Fitting a minibinder to peptidyl-tRNA hydrolase

How does one small protein cover a surface that is partly greasy, partly charged and partly exposed backbone? That is the problem posed by this site on peptidyl-tRNA hydrolase from ants (Formicidae). A target helix presents leucines and isoleucines alongside hydroxyl groups and basic side chains, and next to it a strand offers its edge for hydrogen bonding.

Here is the target: MIDFRKISELNKQIIYNRRNKKFRMIKNRAGLDEYVFYSILNTDIPMELGVTASTITRGILGLYNKLANDRTKNPYIVQWQNSGEHIIVLRGYDHKHLKYLENETKFAALGTHAIYHRWYHNRIMIVLSVFGRKEEIEDVFDGLSYLR

And here is the starting binder, 69 residues long: SLDVAEIAIQLLRKYKEAKAAAKAASESFEDDDELDAGDDEEEIDFDNGMGGSPTDRKIMKFAREVLAQ

In silico complex, binder last:
């Protein structure tokens, strides 16, 4: 059983320690700087495939439009367009998990956009879309499963 | 089986192509001006069968077309 509080603390430690690299024997990077969209899907909300894909698309479109119209972020969107327009979809556990990831990605200064569904008097996050350098995003999302 | 990420990519491309085609034909393209507002969040309503915003309706139409193939 995965304890999301422990994942939260681990991710915060990872972000804090990125400069120092003292806790990990990580990475021989022959890195290409690649920009990607990630979408994190709330898998606690049952949705048909068409609705799922449409909601992910709405989230990415909202984030794309925000960043493309931002003069400081637009060059990175252009880079993404020229490098294959990669989109990665991951499984999130529930609303609280997505909210935690939103906070982590905002703390890491990544582009974010959240799609909510209204549920009676409450609203539930169903998709979190994130844009940035792939390596920075993967540090935040380490351990999440791909949605196939 | 279809990968949901691949479907989402197709929907994005169909949306952008439809908008460009309408512009080239000097036709209106009804979508949400709110997509240009720079907000960090949006709300959708599944209970109306995606009968919400004009953008939602267009994306769902494209989704039905893609999945019917």

The binder lays its first and third helices against the target helix and pairs a short strand with target Ala114 and Tyr116. We follow a ranked series of variants, each made by mutating the best design so far and then compared with it. Every structure and binding effect here is computed, and none is measured.

The first trial, p.Asp32Thr/p.Ile59Arg, scores far below the starting design. Originally, binder Asp32 forms a salt bridge with target Arg58, while binder Ile59 rests on target Ser54, Thr57, Arg58 and Leu61. The variant cannot be placed reliably. Removing a negative charge and adding a positive one near that arginine plausibly causes repulsion, but we cannot apportion the blame.

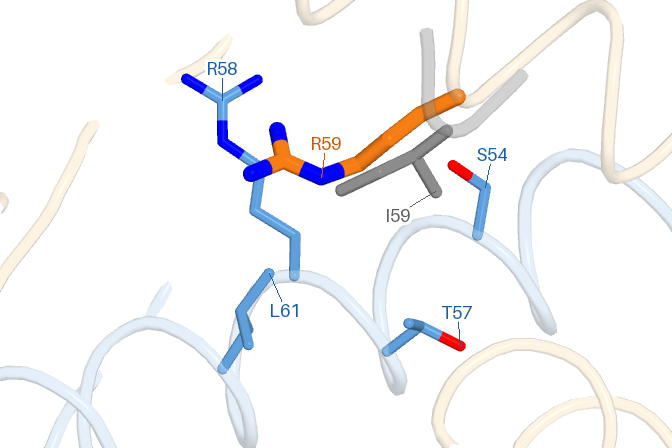
The p.Ile59Arg site, with the old side chain in gray, the new one in orange, and target Ser54, Thr57, Arg58 and Leu61 in blue. In every panel, a dashed line is a polar contact in that particular model; the text follows the consensus of the predictions, so the two can differ.

Next, p.Ile7Val/p.Glu43Asn underperforms severely in silico. Binder Ile7 normally lies against target Leu49 and Ala53, and binder Glu43 just grazes target Tyr116, Arg118 and Arg123. Less hydrophobic surface or the loss of an acid near the arginines could matter, though there is no trustworthy model of the new complex to check.

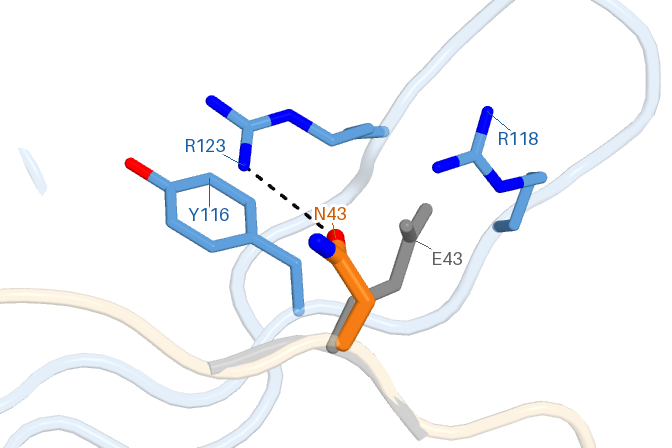
The p.Glu43Asn site beside target Tyr116, Arg118 and Arg123.

With p.Ile44Val/p.Asp56Pro, the design is predicted to bind much more weakly. Valine keeps the backbone hydrogen bond to target Tyr116. Proline touches target Arg58 but cannot replace the aspartate's salt bridge to it, and binder Asp32 loses its bridge to the same arginine. The missing charge pairs, or proline's constraint on the third helix, may be responsible.

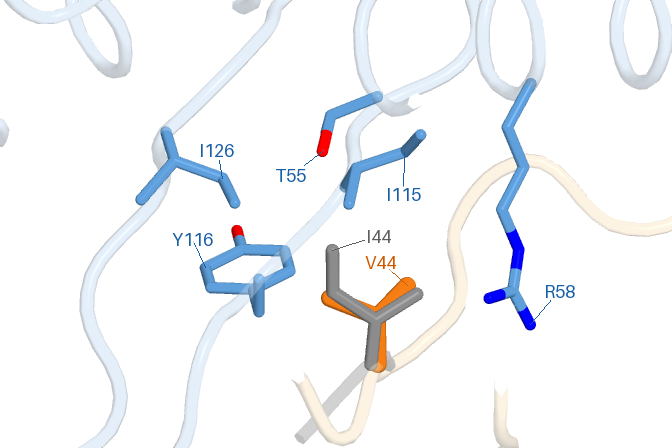
The p.Ile44Val site among target Thr55, Arg58, Ile115, Tyr116 and Ile126.

Now take p.Ile44Val alone, which is predicted to be neutral. The shorter side chain stays on target Ile115 and exchanges target Thr55 and Ile126 for Arg58, while its backbone adds a hydrogen bond to target His117. This points to the proline as the liability in the previous trial. We stay with the starting design.

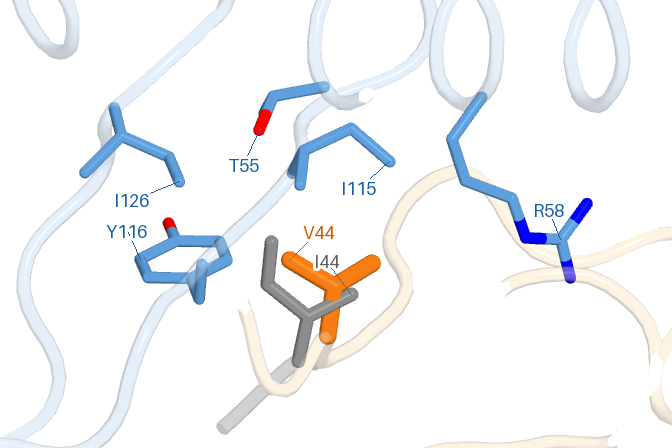
The p.Ile44Val mutation with target Thr55, Arg58, Ile115, Tyr116 and Ile126.

The pair p.Leu11Phe/p.Asp40Glu scores far below the start. Binder Leu11 sits on target Ala53 and Thr57, and binder Asp40 forms salt bridges with target Lys66 and Lys106. Both replacements are larger and preserve charge, so poor fit is a reasonable guess, but the modelled placement is too uncertain to confirm it.

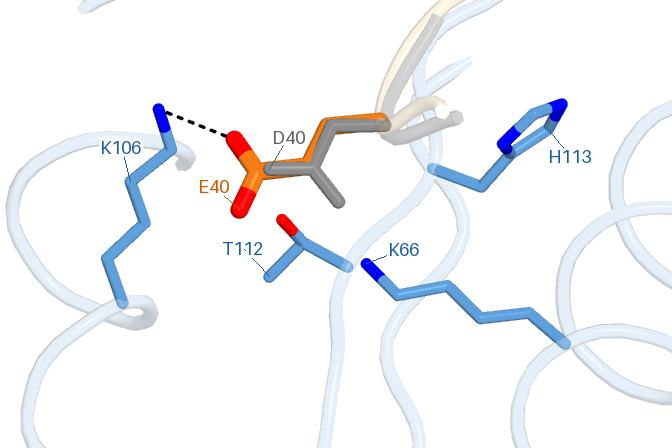
The p.Asp40Glu site near target Lys66, Lys106, Thr112 and His113.

The following trial, p.Asp39Gln/p.Leu67Tyr, is predicted to be deleterious. Glutamine preserves the backbone hydrogen bond to target His113. Tyrosine keeps leucine's contact with target Leu49 and adds hydrogen bonds to the backbone of target Leu49 and Gly50, while binder Ile44 leaves target Thr55. These contacts do not readily explain the decline.

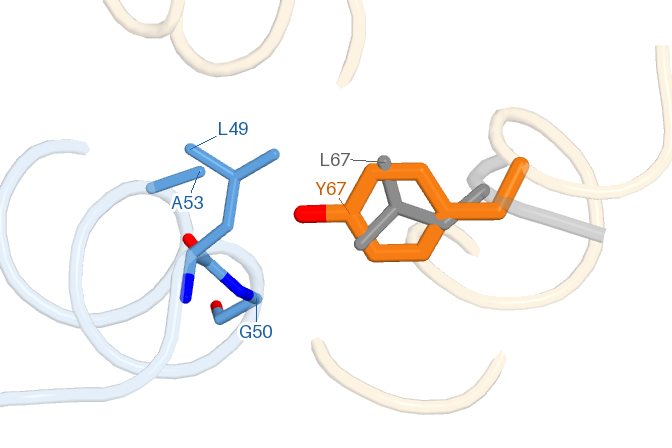
The p.Leu67Tyr site against target Leu49, Gly50 and Ala53.

We come to p.Leu11Val/p.Ile44Val, which outperforms the start in silico by a wide margin. Binder Val11 keeps target Thr57 and releases Ala53, and binder Val44 behaves as it does alone. Along the first helix, binder Ala5 moves from target Val89 to Ile87, and binder Ile9 gains target Trp80 and Glu85. Since p.Ile44Val is neutral by itself, the gain seems to require p.Leu11Val, perhaps because a smaller side chain lets the helix settle differently. Both mutations are carried forward.

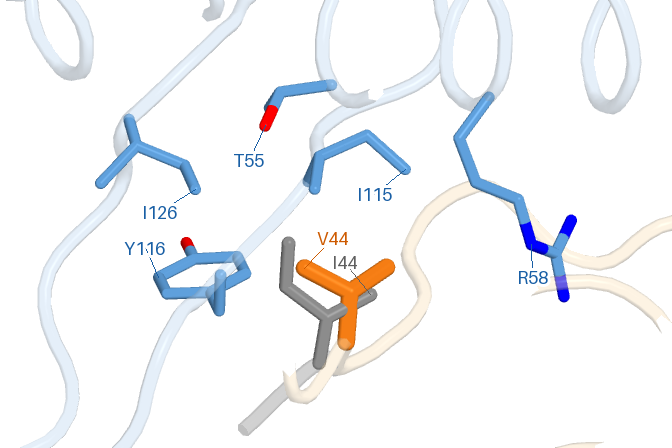
The p.Ile44Val site, surrounded by target Thr55, Arg58, Ile115, Tyr116 and Ile126.

On this new background, p.Ala8Asn is predicted to be strongly deleterious. Binder Ala8 nestles against target Ile56, its backbone hydrogen bonded to target Thr57. Asparagine keeps the former contact and bonds to both the backbone and side chain of that threonine, but binder Val4 comes away from target Leu49, Ala53 and Ile56. The likely lesson is that extra bulk here costs more in neighboring packing than hydrogen bonds repay.

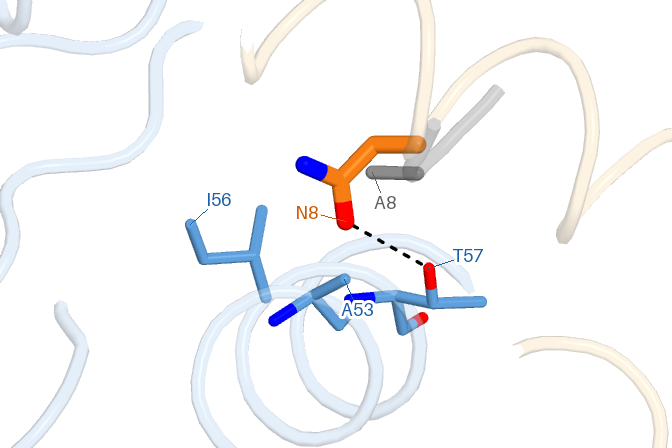
The p.Ala8Asn site facing target Ala53, Ile56 and Thr57.

What about p.Asp40Ser? It scores about level with the best design so far and is not kept. The salt bridges to target Lys66 and Lys106 give way to a hydrogen bond with the latter, while backbone pairing with target Ala114 survives. The negative charge at this position appears dispensable.

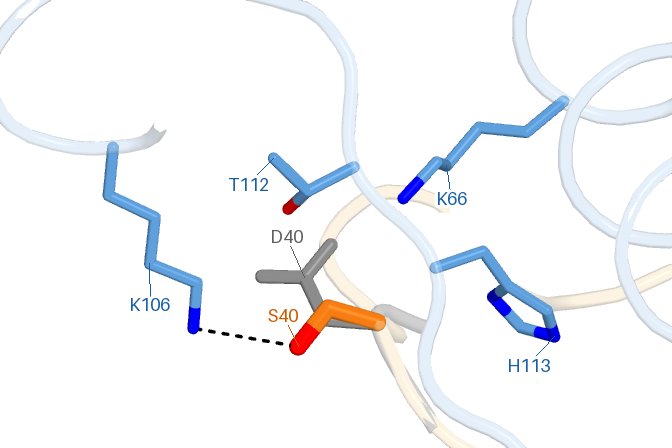
The p.Asp40Ser site with target Lys66, Lys106, Thr112 and His113.

The variant p.Asp39Asn/p.Ile59Thr is predicted to bind more weakly. Binder residue 39 retains its backbone hydrogen bond to target His113 but loses one to target Lys66. Threonine hydrogen bonds to target Ser54, yet no longer reaches target Thr57 and Arg58 as isoleucine does. Reduced nonpolar coverage of the target helix may be the cost, although neither mutation is tested alone.

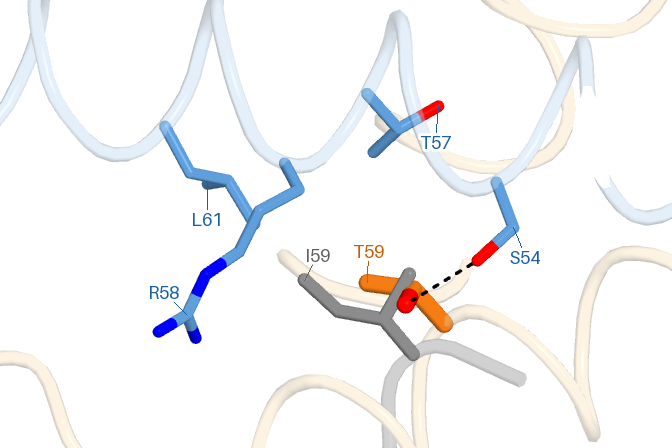
The p.Ile59Thr site over target Ser54, Thr57, Arg58 and Leu61.

In the loop after the binder's strand, p.Phe46Asp scores below the best design so far. Phenylalanine's contact with target Val51 is replaced by packing and a hydrogen bond with target His117, and binder Val44 loses its backbone bond to that histidine. A carboxylate is expensive to strip of water, so it probably suits this largely hydrophobic patch poorly.

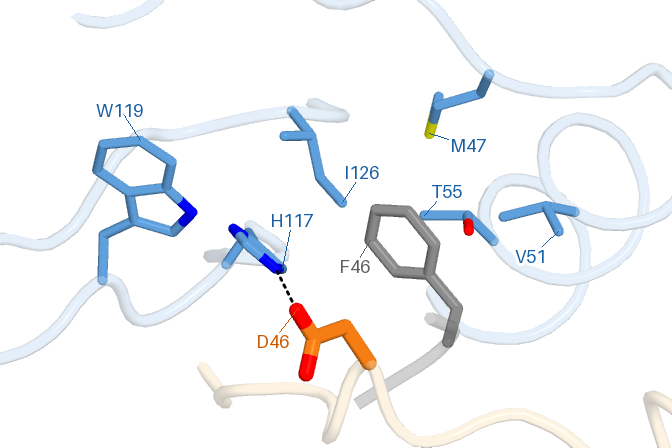
The p.Phe46Asp site among target Met47, Val51, His117, Trp119 and Ile126.

Back on the first helix, p.Arg13Thr/p.Tyr15Phe underperforms in silico. Binder Arg13 has a salt bridge with target Glu85, whereas threonine finds no lasting partner, and binder Ile9 slips from target Trp80 and Glu85. Phenylalanine meets target Leu61 just as tyrosine does. The bridge may help hold this helix in place, though the missing tyrosine hydroxyl could also matter.

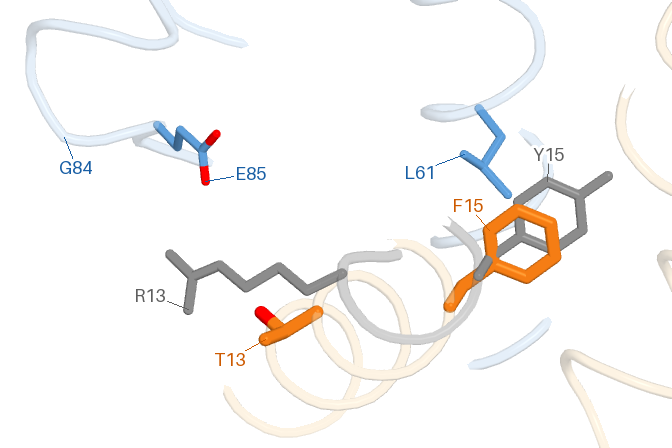
The p.Arg13Thr/p.Tyr15Phe sites with target Leu61, Gly84 and Glu85.

For p.Leu12Phe/p.Val44Leu, the predicted effect is neutral. At binder position 12, the ring keeps target Leu61, gives up Thr57 and reaches Ile60, Tyr64 and Trp80. Binder Leu44 trades target Arg58 for Thr55 and preserves the strand pairing. The larger hydrophobic residues seem to be accommodated together without net benefit, so neither is retained.

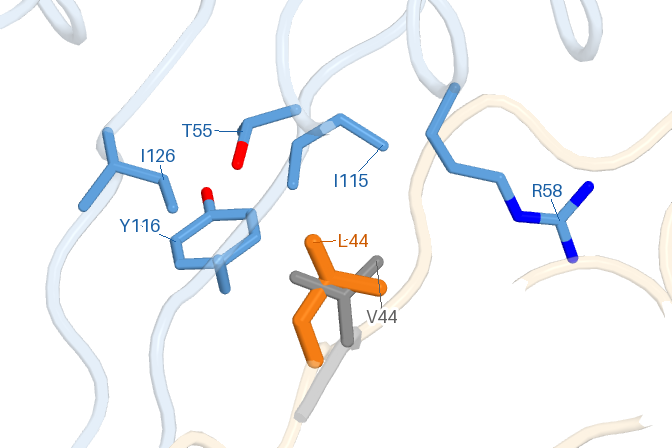
The p.Val44Leu site beside target Thr55, Arg58, Ile115, Tyr116 and Ile126.

Then p.Arg13Lys/p.Tyr15Phe is predicted to be deleterious. Despite its positive charge, lysine does not maintain arginine's bridge to target Glu85, and binder Ile9 again loses target Trp80. Phenylalanine still touches target Leu61. Arginine's reach and geometry may be important, but both trials at position 13 also carry p.Tyr15Phe, which remains a possible cause.

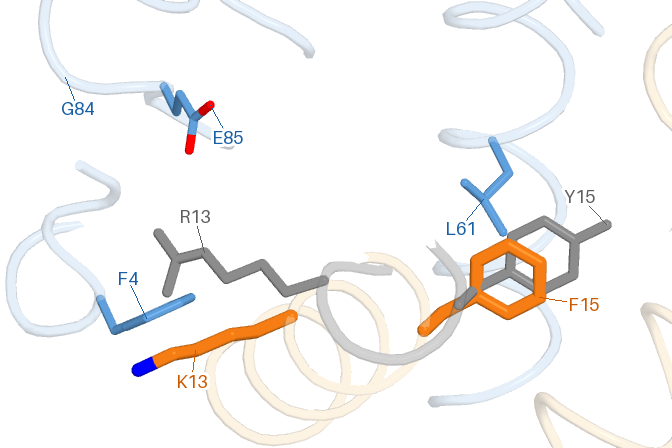
The p.Arg13Lys/p.Tyr15Phe sites with target Phe4, Leu61, Gly84 and Glu85.

With p.Phe46Leu, the design is predicted to bind more tightly. On this background phenylalanine rests on target Val51, whereas leucine fits against target Met47, His117 and Ile126. Nearby, binder Met50 gains target Ser54 and Thr55, although binder Val44 loses its contacts with target Arg58 and His117. Read alongside the aspartate result, this suggests that the patch prefers a hydrophobic residue, and that leucine's shape suits it better than a flat ring. We carry this mutation forward.

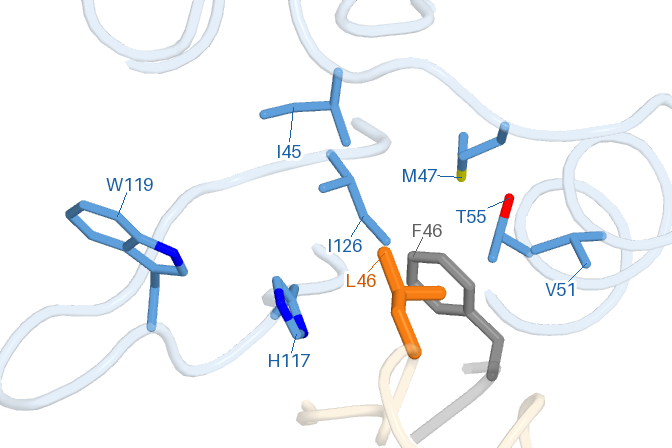
The p.Phe46Leu site among target Ile45, Met47, Val51, His117 and Ile126.

Next is p.Ala8Met/p.Met60Tyr, which scores far below that design. Binder Met8 extends beyond target Ile56 to touch Ile87, and binder Tyr60 adds a hydrogen bond to target Glu48 while staying on Gly50 and Val51. However, binder Val4, Ala5 and Ile9 lose target Val89, Ile87 and Trp80, respectively. As with asparagine, bulk at position 8 may displace the helix, though the tyrosine could contribute.

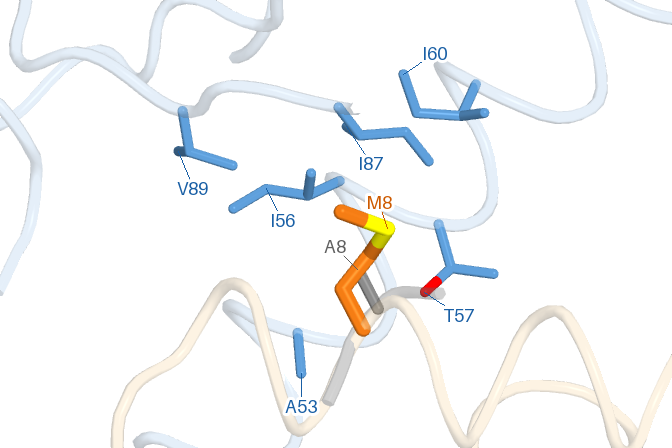
The p.Ala8Met site facing target Ile56, Thr57, Ile60, Ile87 and Val89.

In and just before the binder's strand, p.Asp39Thr/p.Glu42Thr is predicted to be beneficial. Binder residue 39 loses its backbone hydrogen bond to target His113 and now only brushes the surface. Binder Thr42 gives up glutamate's salt bridge to target Arg58, but packs against that arginine and target Ile115, hydrogen bonds to target His113 and keeps the strand pairing. Meanwhile, binder Asp36 forms its own bridge to the arginine and engages target Gly62 and Asn65. Threonine's preference for strands and this rearrangement may both help. The mutations go forward together, their separate effects unknown.

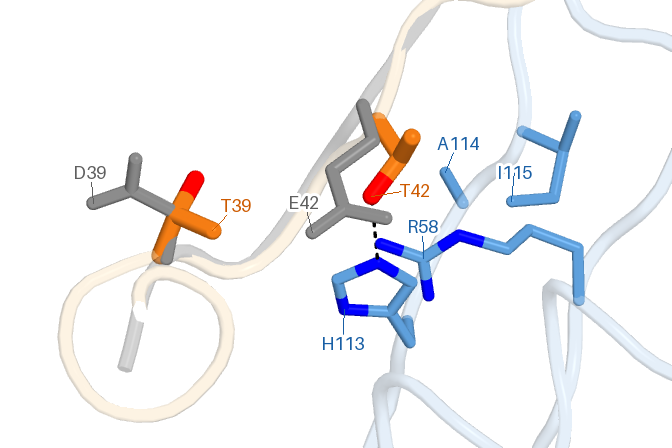
The p.Asp39Thr/p.Glu42Thr sites beside target Arg58, His113, Ala114 and Ile115.

The combination p.Tyr15Met/p.Ile59Ser underperforms heavily in silico. Methionine preserves the contact with target Leu61. Serine hydrogen bonds to target Ser54 but loses isoleucine's packing across target Ser54, Thr57 and Arg58, and binder Asp36 loses its salt bridge. As with threonine, a small polar residue seems a poor substitute at position 59, though again a second mutation clouds the comparison.

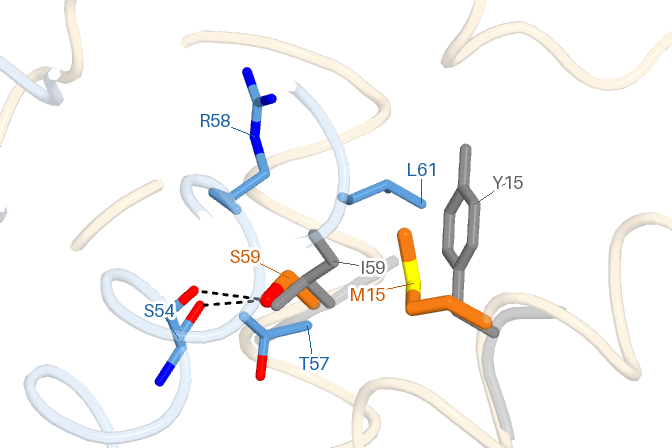
The p.Tyr15Met/p.Ile59Ser sites with target Ser54, Thr57, Arg58 and Leu61.

The variant p.Asp40Lys/p.Glu41Lys scores below the best design so far. Binder Asp40 pairs with target Lys66 and Lys106, and binder Glu41 with target Arg123. The lysines lose these bridges and the backbone bond from position 40 to target Ala114. Instead, binder Lys40 skims target Arg58 and binder Lys41 makes a backbone hydrogen bond to it. Repulsion from the basic surface probably shifts this segment.

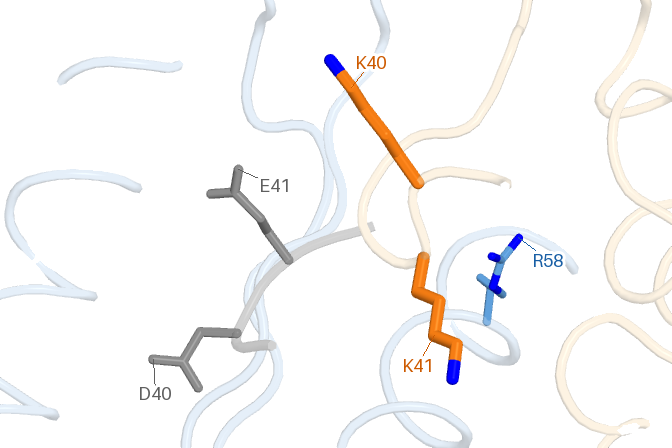
The p.Asp40Lys/p.Glu41Lys sites near target Arg58, with the old binder laid onto the new pose.

The best design overall is therefore p.Leu11Val/p.Asp39Thr/p.Glu42Thr/p.Ile44Val/p.Phe46Leu. It scores far above the start, and its interface is modelled with confidence.

Its sequence is: SLDVAEIAIQVLRKYKEAKAAAKAASESFEDDDELDAGTDETEVDLDNGMGGSPTDRKIMKFAREVLAQ

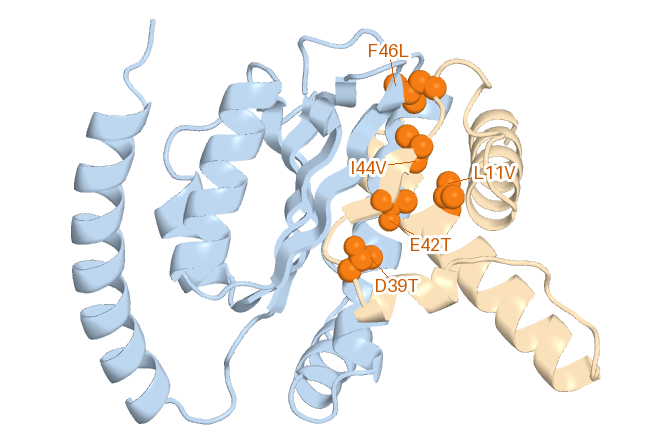
The whole final complex, with the target in pale blue, the binder in pale orange and the side chains that differ from the start as orange spheres.

So what does this target want? On the binder's first helix, the predictions favor a close-fitting hydrophobic face built from Val4, Ile7, Ile9 and Leu12, with tiny alanine at position 8 and compact valine at 11. Binder Arg13 and Tyr15, facing target Glu85 and Leu61, are best kept together. On the third helix, they favor nonpolar binder Ile59, Met60 and Leu67, with Asp56 paired to target Arg58, although that evidence comes from double mutations.

Along the binder's strand, the predictions favor intact backbone pairing with target Ala114 and Tyr116, threonine at 42 together with threonine at nearby 39, and an aliphatic residue at 44, followed by leucine at 46 in the loop. Acidic binder residues such as Asp36 and Glu41 complement the basic surroundings, though not every salt bridge appears necessary.

The changes to avoid, by the same predictions, are bulk at binder position 8, polar or charged residues at 59, aspartate at 46, proline at 56 and a pair of lysines at 40 and 41. Several variants gain hydrogen bonds and still score lower, so judge each new contact by what it costs the packing around it.